Fitting a nanobody to a mixed polar and hydrophobic site on a protein E-like domain

A site that interleaves greasy and polar side chains poses a chemical problem: a binder must cover the hydrocarbon without stranding groups that need hydrogen bonds. Here the site belonged to a surface-adhesin protein E-like domain-containing protein from Pseudomonadota, and the binder was a nanobody. Every structure and every verdict on binding below was computed, not measured.

Target: MCKWTCVTVLLALLAGGQALAAEWSPLKIDEHTVREVDKASIARIGPTVMFTARHTFADLNEYKVKRHEAKYLQIQYRANCDSRILAQLATAAYDEKMVLISKLQIQSPQDAPITKGSIDELMLNFVCNGGK

Starting nanobody: QVQLQESGGGLVQAGGSLRLSCTYSGQTSGIYALGWFRQAPGKERETVATIRYSDGSTQYADAVKGRFTISRDNAKDTVYLEMNSLKPEDTAVYYCASALNPSGWAGWVNWGQGTQVTVSS

Co-folded model of the target and the binder:
């Protein structure tokens, strides 16, 4: 017989989620981009991992949103460590002064398979190994 | 959200040609890139060709360079894949997709239902 304490613990964890200071871990650095995962954002329930990543663009012409040049793109991901799939849940694009250009919640996130040797594989392996 | 619909698949003999079409609609102002992908039975889905929405620059998988051409008709909201010199190893379901951003494979957030291409020897 499940007593009221089970529900209280779940609600407190969900409602009490405090934003932690970001801990950006670079996974790829080259002349075009810096690709990072926020270790503090990694949250795992069973095979499912939620995390935030950041894409920093060296060339301001690489990615434009609403005709504005984006310097930073933050992406909230959902990963499944067992089936090895990845989906984008939300994005936020910023200019080089960290002014928000665009924020989007993805209404019907699509799971993508992982391509061998890709940044998606690096991110998946990193977050599925506890941010190591 | 972007909706995508492929057409033009079918059966063709080796050495033949096909042209695939993909119409896209919806929130098209959010498209970063369009692309063609393929998946043969028992294999992983792979990139075939992509075209950047803003400037029309293209990229191709090595296996299709010189044989396939991706192009876009802005007036018809349609992306094409012209496939020439087809080989039996080109047999696959071909998917059209759109990318929201350049951030990896998962940035390809909208997918069509696919169209079968079969190349007989």
């Amino acid at each position: 017989m499940c007593k009221w304490t089970c529900v209280t613990v779940l609600l407190a964890l969900l409602a009490g989620g405090q934003a932690l200071a970001a801990e950006w871990s670079p996974l790829k650095i080259d002349e075009h981009t810096v690709r990072e995962v926020d270790k503090a954002s990694i949250a795992r329930i069973g095979p499912t991992v939620m995390f935030t990543a950041r894409h920093t663009f060296a060339d301001l012409n690489e990615y434009k949103v609403k005709r504005h040049e984006a310097k930073y793109l933050q992406i909230q991901y959902r990963a499944n460590c067992d089936s090895r799939i990845l989906a984008q849940l939300a994005t936020a694009a910023y200019d080089e002064k960290m002014v928000l250009i665009s924020k989007l919640q993805i209404q019907s996130p699509q799971d993508a398979p992982i391509t061998k040797g890709s940044i998606d594989e690096l991110m998946l392996n990193f977050v599925c190994n506890g941010g190591k | 959200q972007v909706q995508l619909q492929e057409s033009g698949g079918g059966l063709v003999q080796a050495g033949g040609s096909l042209r695939l079409s993909c119409t896209y609609s919806g929130q098209t102002s959010g498209i970063y890139a369009l692309g063609w992908f393929r998946q043969a039975p028992g294999k992983e889905r792979e990139t075939v060709a992509t075209i950047r929405y803003s400037d029309g620059s293209t990229q191709y998988a090595d296996a299709v360079k010189g044989r396939f051409t991706i192009s876009r008709d802005n007036a018809k909201d349609t992306v094409y894949l012209e496939m020439n010199s087809l080989k039996p190893e080109d047999t696959a379901v071909y998917y059209c997709a759109s990318a929201l951003n350049p951030s990896g494979w998962a940035g390809w957030v909208n997918w069509g239902q696919g169209t079968q291409v079969t190349v007989s020897s």

Numbering runs sequentially along each chain, not by an antibody scheme, and substitutions always refer to the nanobody. The starting design, which served as the first lead, engaged mainly through CDR3, helped by Y32 in CDR1 and R52 in CDR2.

Trial 1. Y32→F + P102→N + S103→A + V109→F altered CDR1 and CDR3. Y32 had hydrogen-bonded to target E62 and lain against Y63, P102 had rested on target F57 and Y63, S103 had bonded to target H55, and V109 was peripheral. Computed binding went down sharply. No reliable pose emerged, perhaps because hydrogen-bonding hydroxyls and the proline's packing were removed together.

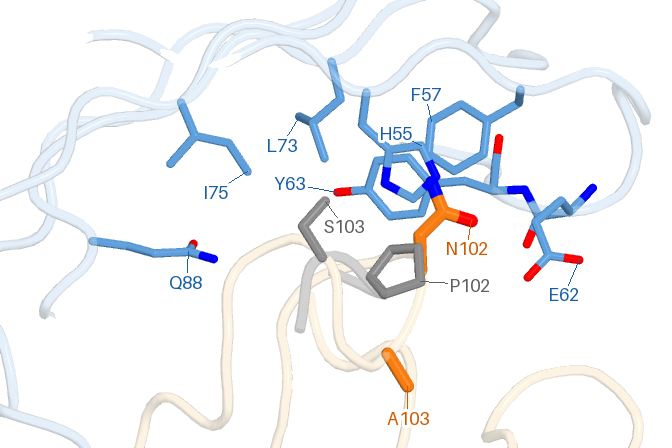
P102→N and S103→A, overlaid on the earlier pose near target H55, F57 and Y63, with old side chains gray, new ones orange and target residues blue. Throughout, dashed lines are the polar contacts of just the one model drawn; the text goes by what most predictions agree on, which may be fewer bonds.

Trial 2. Y32→W + N101→S + P102→E + G107→R again changed Y32 and P102. N101 had contacted target Y63 and L73 and hydrogen-bonded to Q88, which G107 only grazed. The variant was predicted to bind far worse, and its placement was uncertain. Glutamate may suit an aromatic patch poorly, but no substitution was isolated.

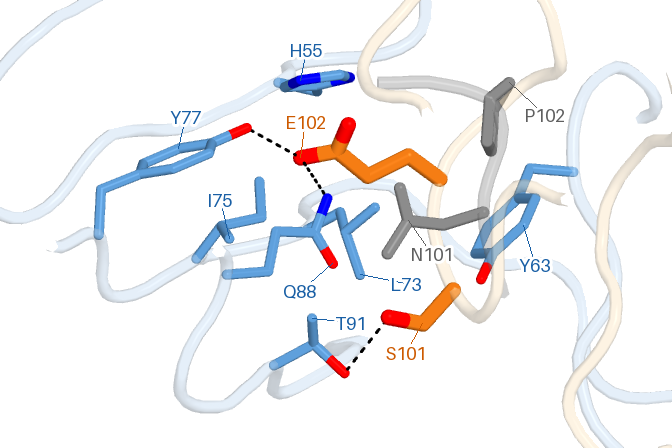
P102→E and N101→S near target Y63, L73 and Q88.

Trial 3. R52→G removed the CDR2 side chain that formed a salt bridge with target E62. The modelled interface improved, and this became the current lead. G52 made no lasting contact, but Y32 now packed against target F57 and E62, and the G30 backbone bonded to target Y63, which residues 100–102 released. Removing the arginine apparently let the loops settle differently.

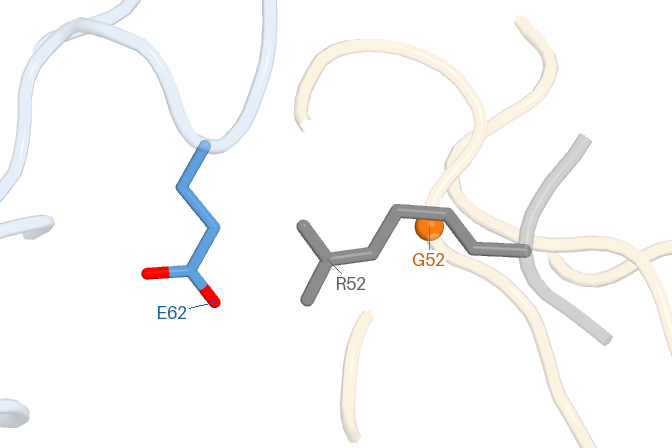
R52→G beside target E62.

Trial 4. S103→V replaced a CDR3 hydroxyl that, in the current lead, bonded to target R35 and Y77. Computed binding fell steeply. Valine packed against target H55 and I75 and made a backbone bond to Q88. CDR3 regained target Y63, while CDR1 lost several contacts. In this background, the new packing seemingly could not repay the lost polar bonds.

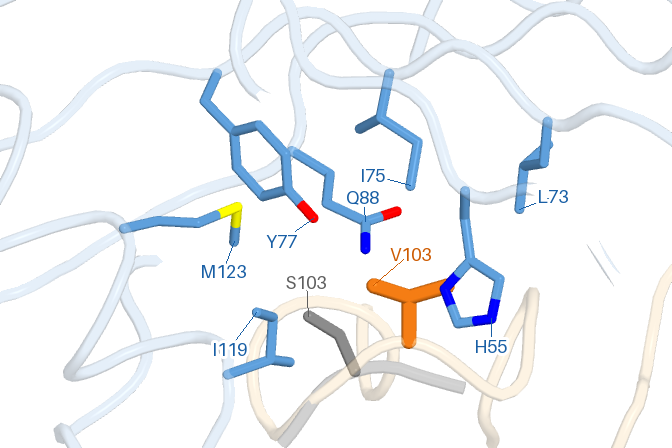
S103→V among target H55, I75, Y77 and Q88.

Trial 5. S29→K + S103→I + G104→A + V109→L enlarged S103, still paired with target R35 and Y77, and G104, whose backbone bonded to target D120. S29 and V109 were marginal contacts. The result was expected to be a much weaker binder. Without a dependable pose, crowding at the CDR3 tip was only a possible cause.

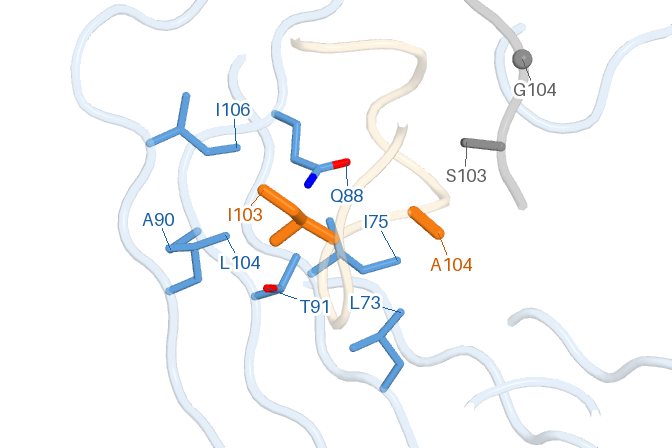
S103→I and G104→A, overlaid on the earlier pose near target L73, I75 and Q88.

Trial 6. L100→I + S103→V + G107→R changed the leucine lying against target L104 and I106, the serine bonded to target R35 and Y77, and the glycine beside target Q88. The modelled interface deteriorated badly, leaving no credible pose. S103→V alone had already been costly in this lead and may have contributed.

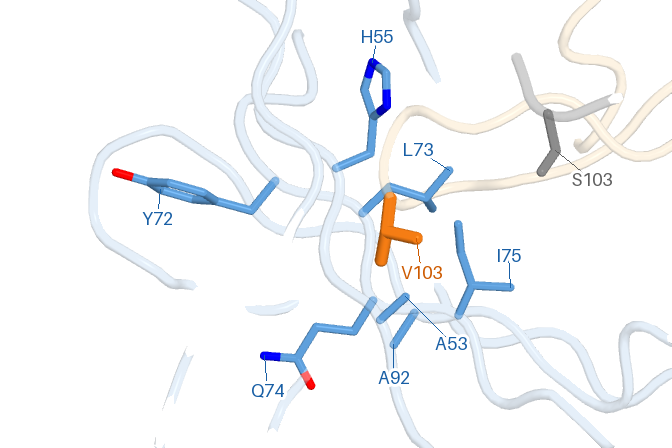
S103→V near target H55, L73 and I75.

Trial 7. L100→I + N101→L + G104→A reshaped CDR3, where L100 met target L104 and I106, N101 touched target I75 and bonded to Q88, and G104 bonded to target D120. Predicted binding was far worse. The complex could not be placed with confidence, though leucine's inability to replace the asparagine's hydrogen bond offered one explanation.

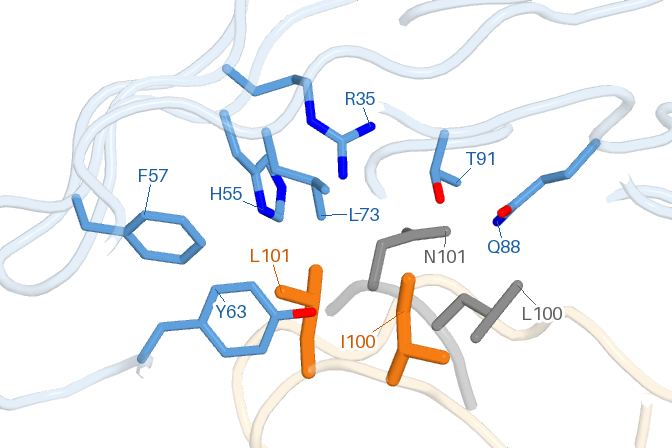
N101→L and L100→I near target Y63, L73 and Q88.

Trial 8. G107→R put a long, charged side chain on a CDR3 residue that only brushed target Q88. Computed binding dropped heavily, and no trustworthy pose remained. So slight a contact did not explain the loss; this lead's loop may have relied on glycine's flexibility.

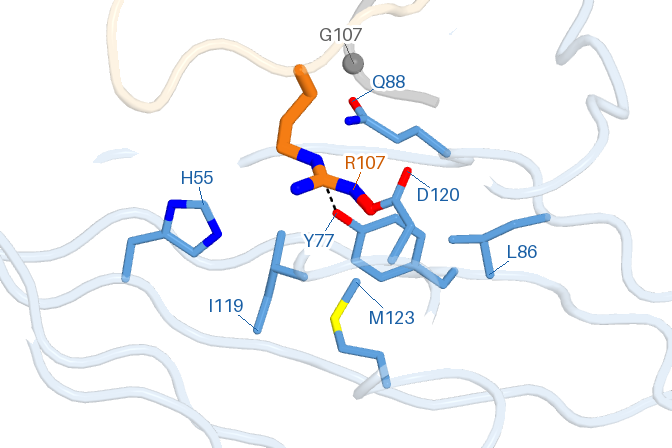
G107→R near target L86, Q88 and D120.

Trial 9. N101→S + G104→N + G107→D changed the asparagine bonded to target Q88, the glycine bonded to target D120 and the glycine at the edge of the site. This variant was expected to be a far weaker binder, with no settled pose. Serine may have been too short to reach target Q88, or losing both glycines may have strained this loop.

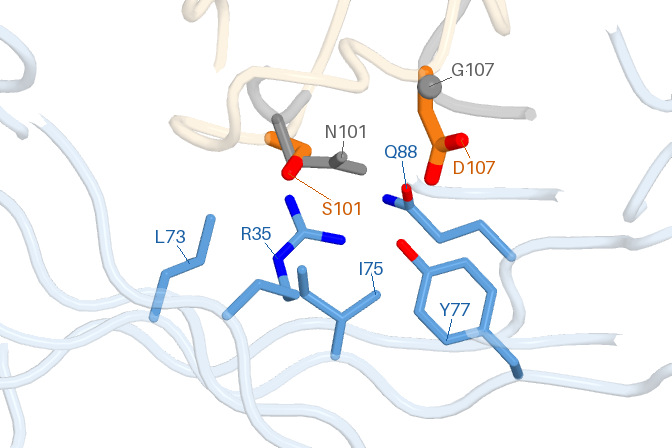
G107→D and N101→S, overlaid on the earlier pose near target I75, Y77 and Q88.

Trial 10. I31→S + Y32→H + S54→D + D55→H altered CDR1 and CDR2. I31 skimmed target Y63, Y32 engaged target F57, E62 and Y63, S54 bonded to the target K64 backbone, and D55 touched target E62 close to the like-charged D59. The modelled interface deteriorated severely and had no convincing geometry. Any relief of repulsion at position 55 was perhaps outweighed by losing the tyrosine.

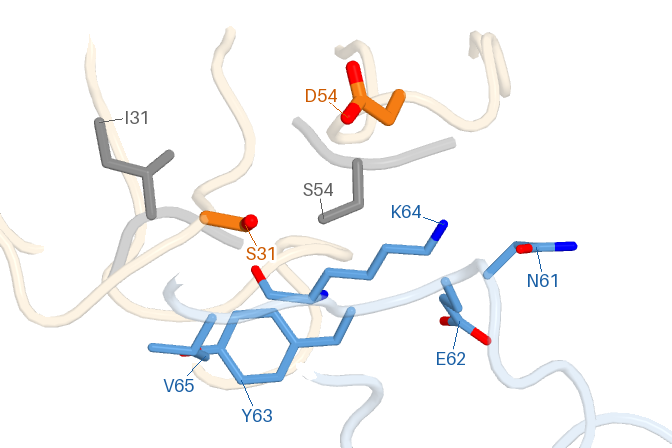
S54→D and I31→S, overlaid on the earlier pose near target E62, Y63 and K64.

Trial 11. G30→N + G52→R + L100→V touched all three CDRs. The G30 backbone had bonded to target Y63, G52 had no stable partner, and L100 had covered target L104 and I106. The variant was predicted to bind better and became the current lead. R52 recovered its salt bridge, while Y32 let go of target F57 and E62, and N30 made only glancing contacts. V100 kept target L104 and bonded through its backbone to Y63, against which N101 and P102 packed again. Since both removing and restoring R52 accompanied predicted gains, its value probably depended on context.

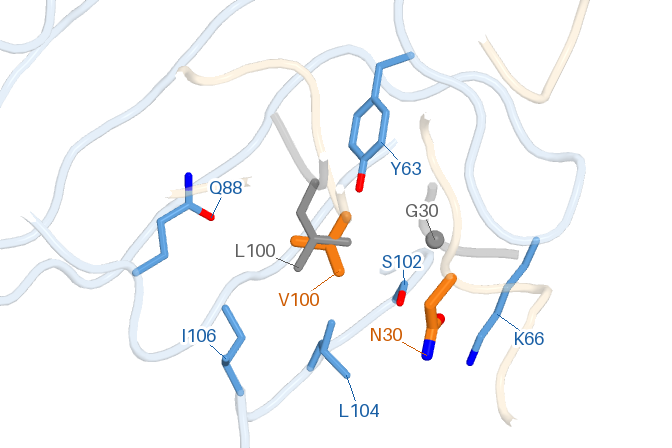
L100→V and G30→N near target Y63, K66, L104 and I106.

Trial 12. Y32→L + S103→W + G104→K replaced the tyrosine on target Y63, the serine now bonded to target H55 and Q88, and the glycine lightly touching target D120. Computed binding went down by a wide margin. No pose was reliable, plausibly because tryptophan and lysine were too large for the loop tip.

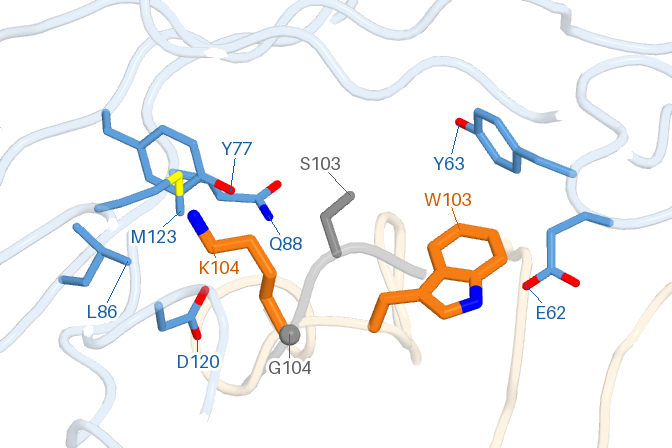
S103→W and G104→K, overlaid on the earlier pose near target Y77, Q88 and D120.

Trial 13. N30→G + V100→L + N101→D + W105→G combined two reversions with two new substitutions. V100 and N101 had both engaged target Y63, while N30 and W105 made only faint contacts. The design was predicted to bind much worse. D101 kept the bond to target Q88, and the G105 backbone reached target D120. However, residues 101 and 102 left target Y63, and S103 lost target H55 and Q88. A charge beside target L73 and I75 may have unsettled the loop.

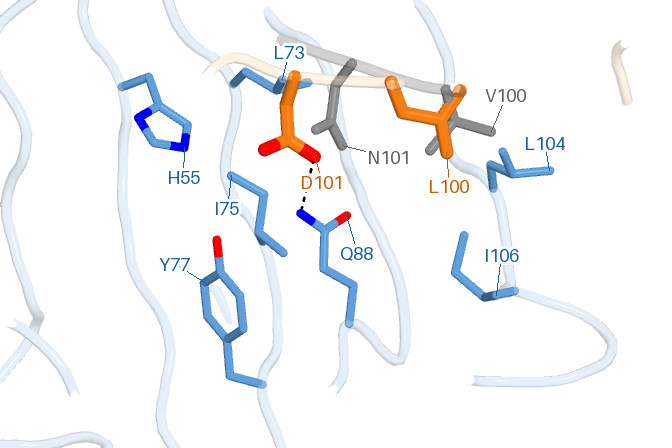
N101→D and V100→L near target L73, I75, Q88 and L104.

Trial 14. V100→I + S103→V + G107→R changed the valine on target Y63 and L104, the serine bonded to target H55 and Q88, and the glycine bordering Q88. The modelled interface deteriorated. I100 added target I106, V103 nestled among target H55, F57, L73 and I75, and R107 stayed peripheral. This extra packing did not explain the decline, though the lost serine hydroxyl might have mattered.

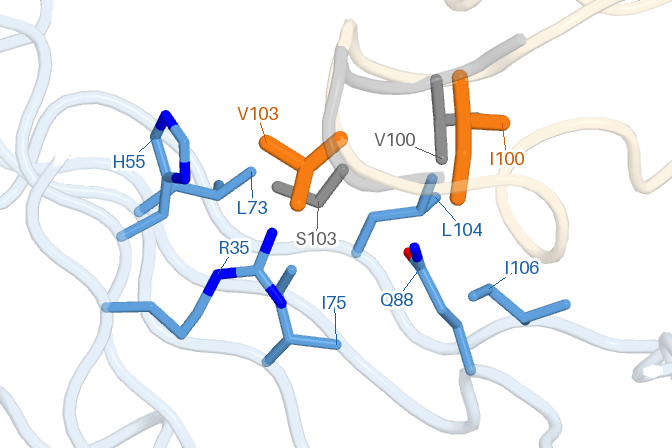
S103→V and V100→I near target H55, I75, L104 and I106.

Trial 15. S103→V + G104→N + W105→A + G107→R rewrote the CDR3 tip. S103 had bonded to target H55 and Q88, G104 and W105 had skirted target D120, and G107 had brushed target Q88. Computed binding went up, making this the current lead. V103 packed against target H55, F57 and I75 and kept the backbone bond to Q88. N104 hydrogen-bonded to target Y77, Q88 and D120, while A105 and R107 contributed little contact. The asparagine may have supplied the polar bonding that valine could not, although no variant isolated its effect.

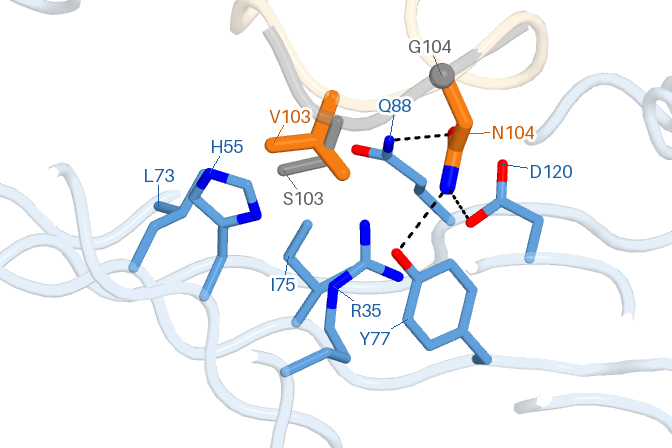
S103→V and G104→N among target H55, I75, Y77, Q88 and D120.

The best design came from trial 15 and carried G30→N + L100→V + S103→V + G104→N + W105→A + G107→R relative to the start. It had a confidently modelled interface and was expected to be a far stronger binder than the starting nanobody.

Final nanobody: QVQLQESGGGLVQAGGSLRLSCTYSGQTSNIYALGWFRQAPGKERETVATIRYSDGSTQYADAVKGRFTISRDNAKDTVYLEMNSLKPEDTAVYYCASAVNPVNAARWVNWGQGTQVTVSS

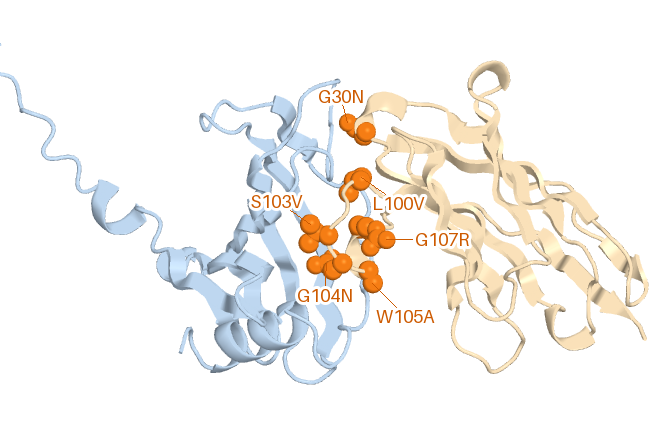
The whole final complex, with the target pale blue, the nanobody pale orange and side chains that differ from the start shown as orange spheres.

For this target, the predictions favored a CDR3 that alternated compact hydrophobic residues with neutral amides. V100 covered target L104, P102 met target F57 and Y63, V103 sat against target H55, F57 and I75, and A106 rested on target L86 and A87. Between them, N101 bonded to target Q88, and N104 linked target Y77, Q88 and D120. In CDR1, Y32 lay against target Y63 and bonded to the E62 backbone.

The predictions disfavored every variant that replaced Y32, N101 or P102, or put isoleucine or tryptophan at 103, although these changes always came with others. They also argued against judging residues singly: V103 and R107 each lowered computed binding alone in an earlier lead, and were favored only alongside V100, N104 and A105. Hydrophobic packing at the loop tip is therefore best modelled together with partners for the target's nearby polar groups.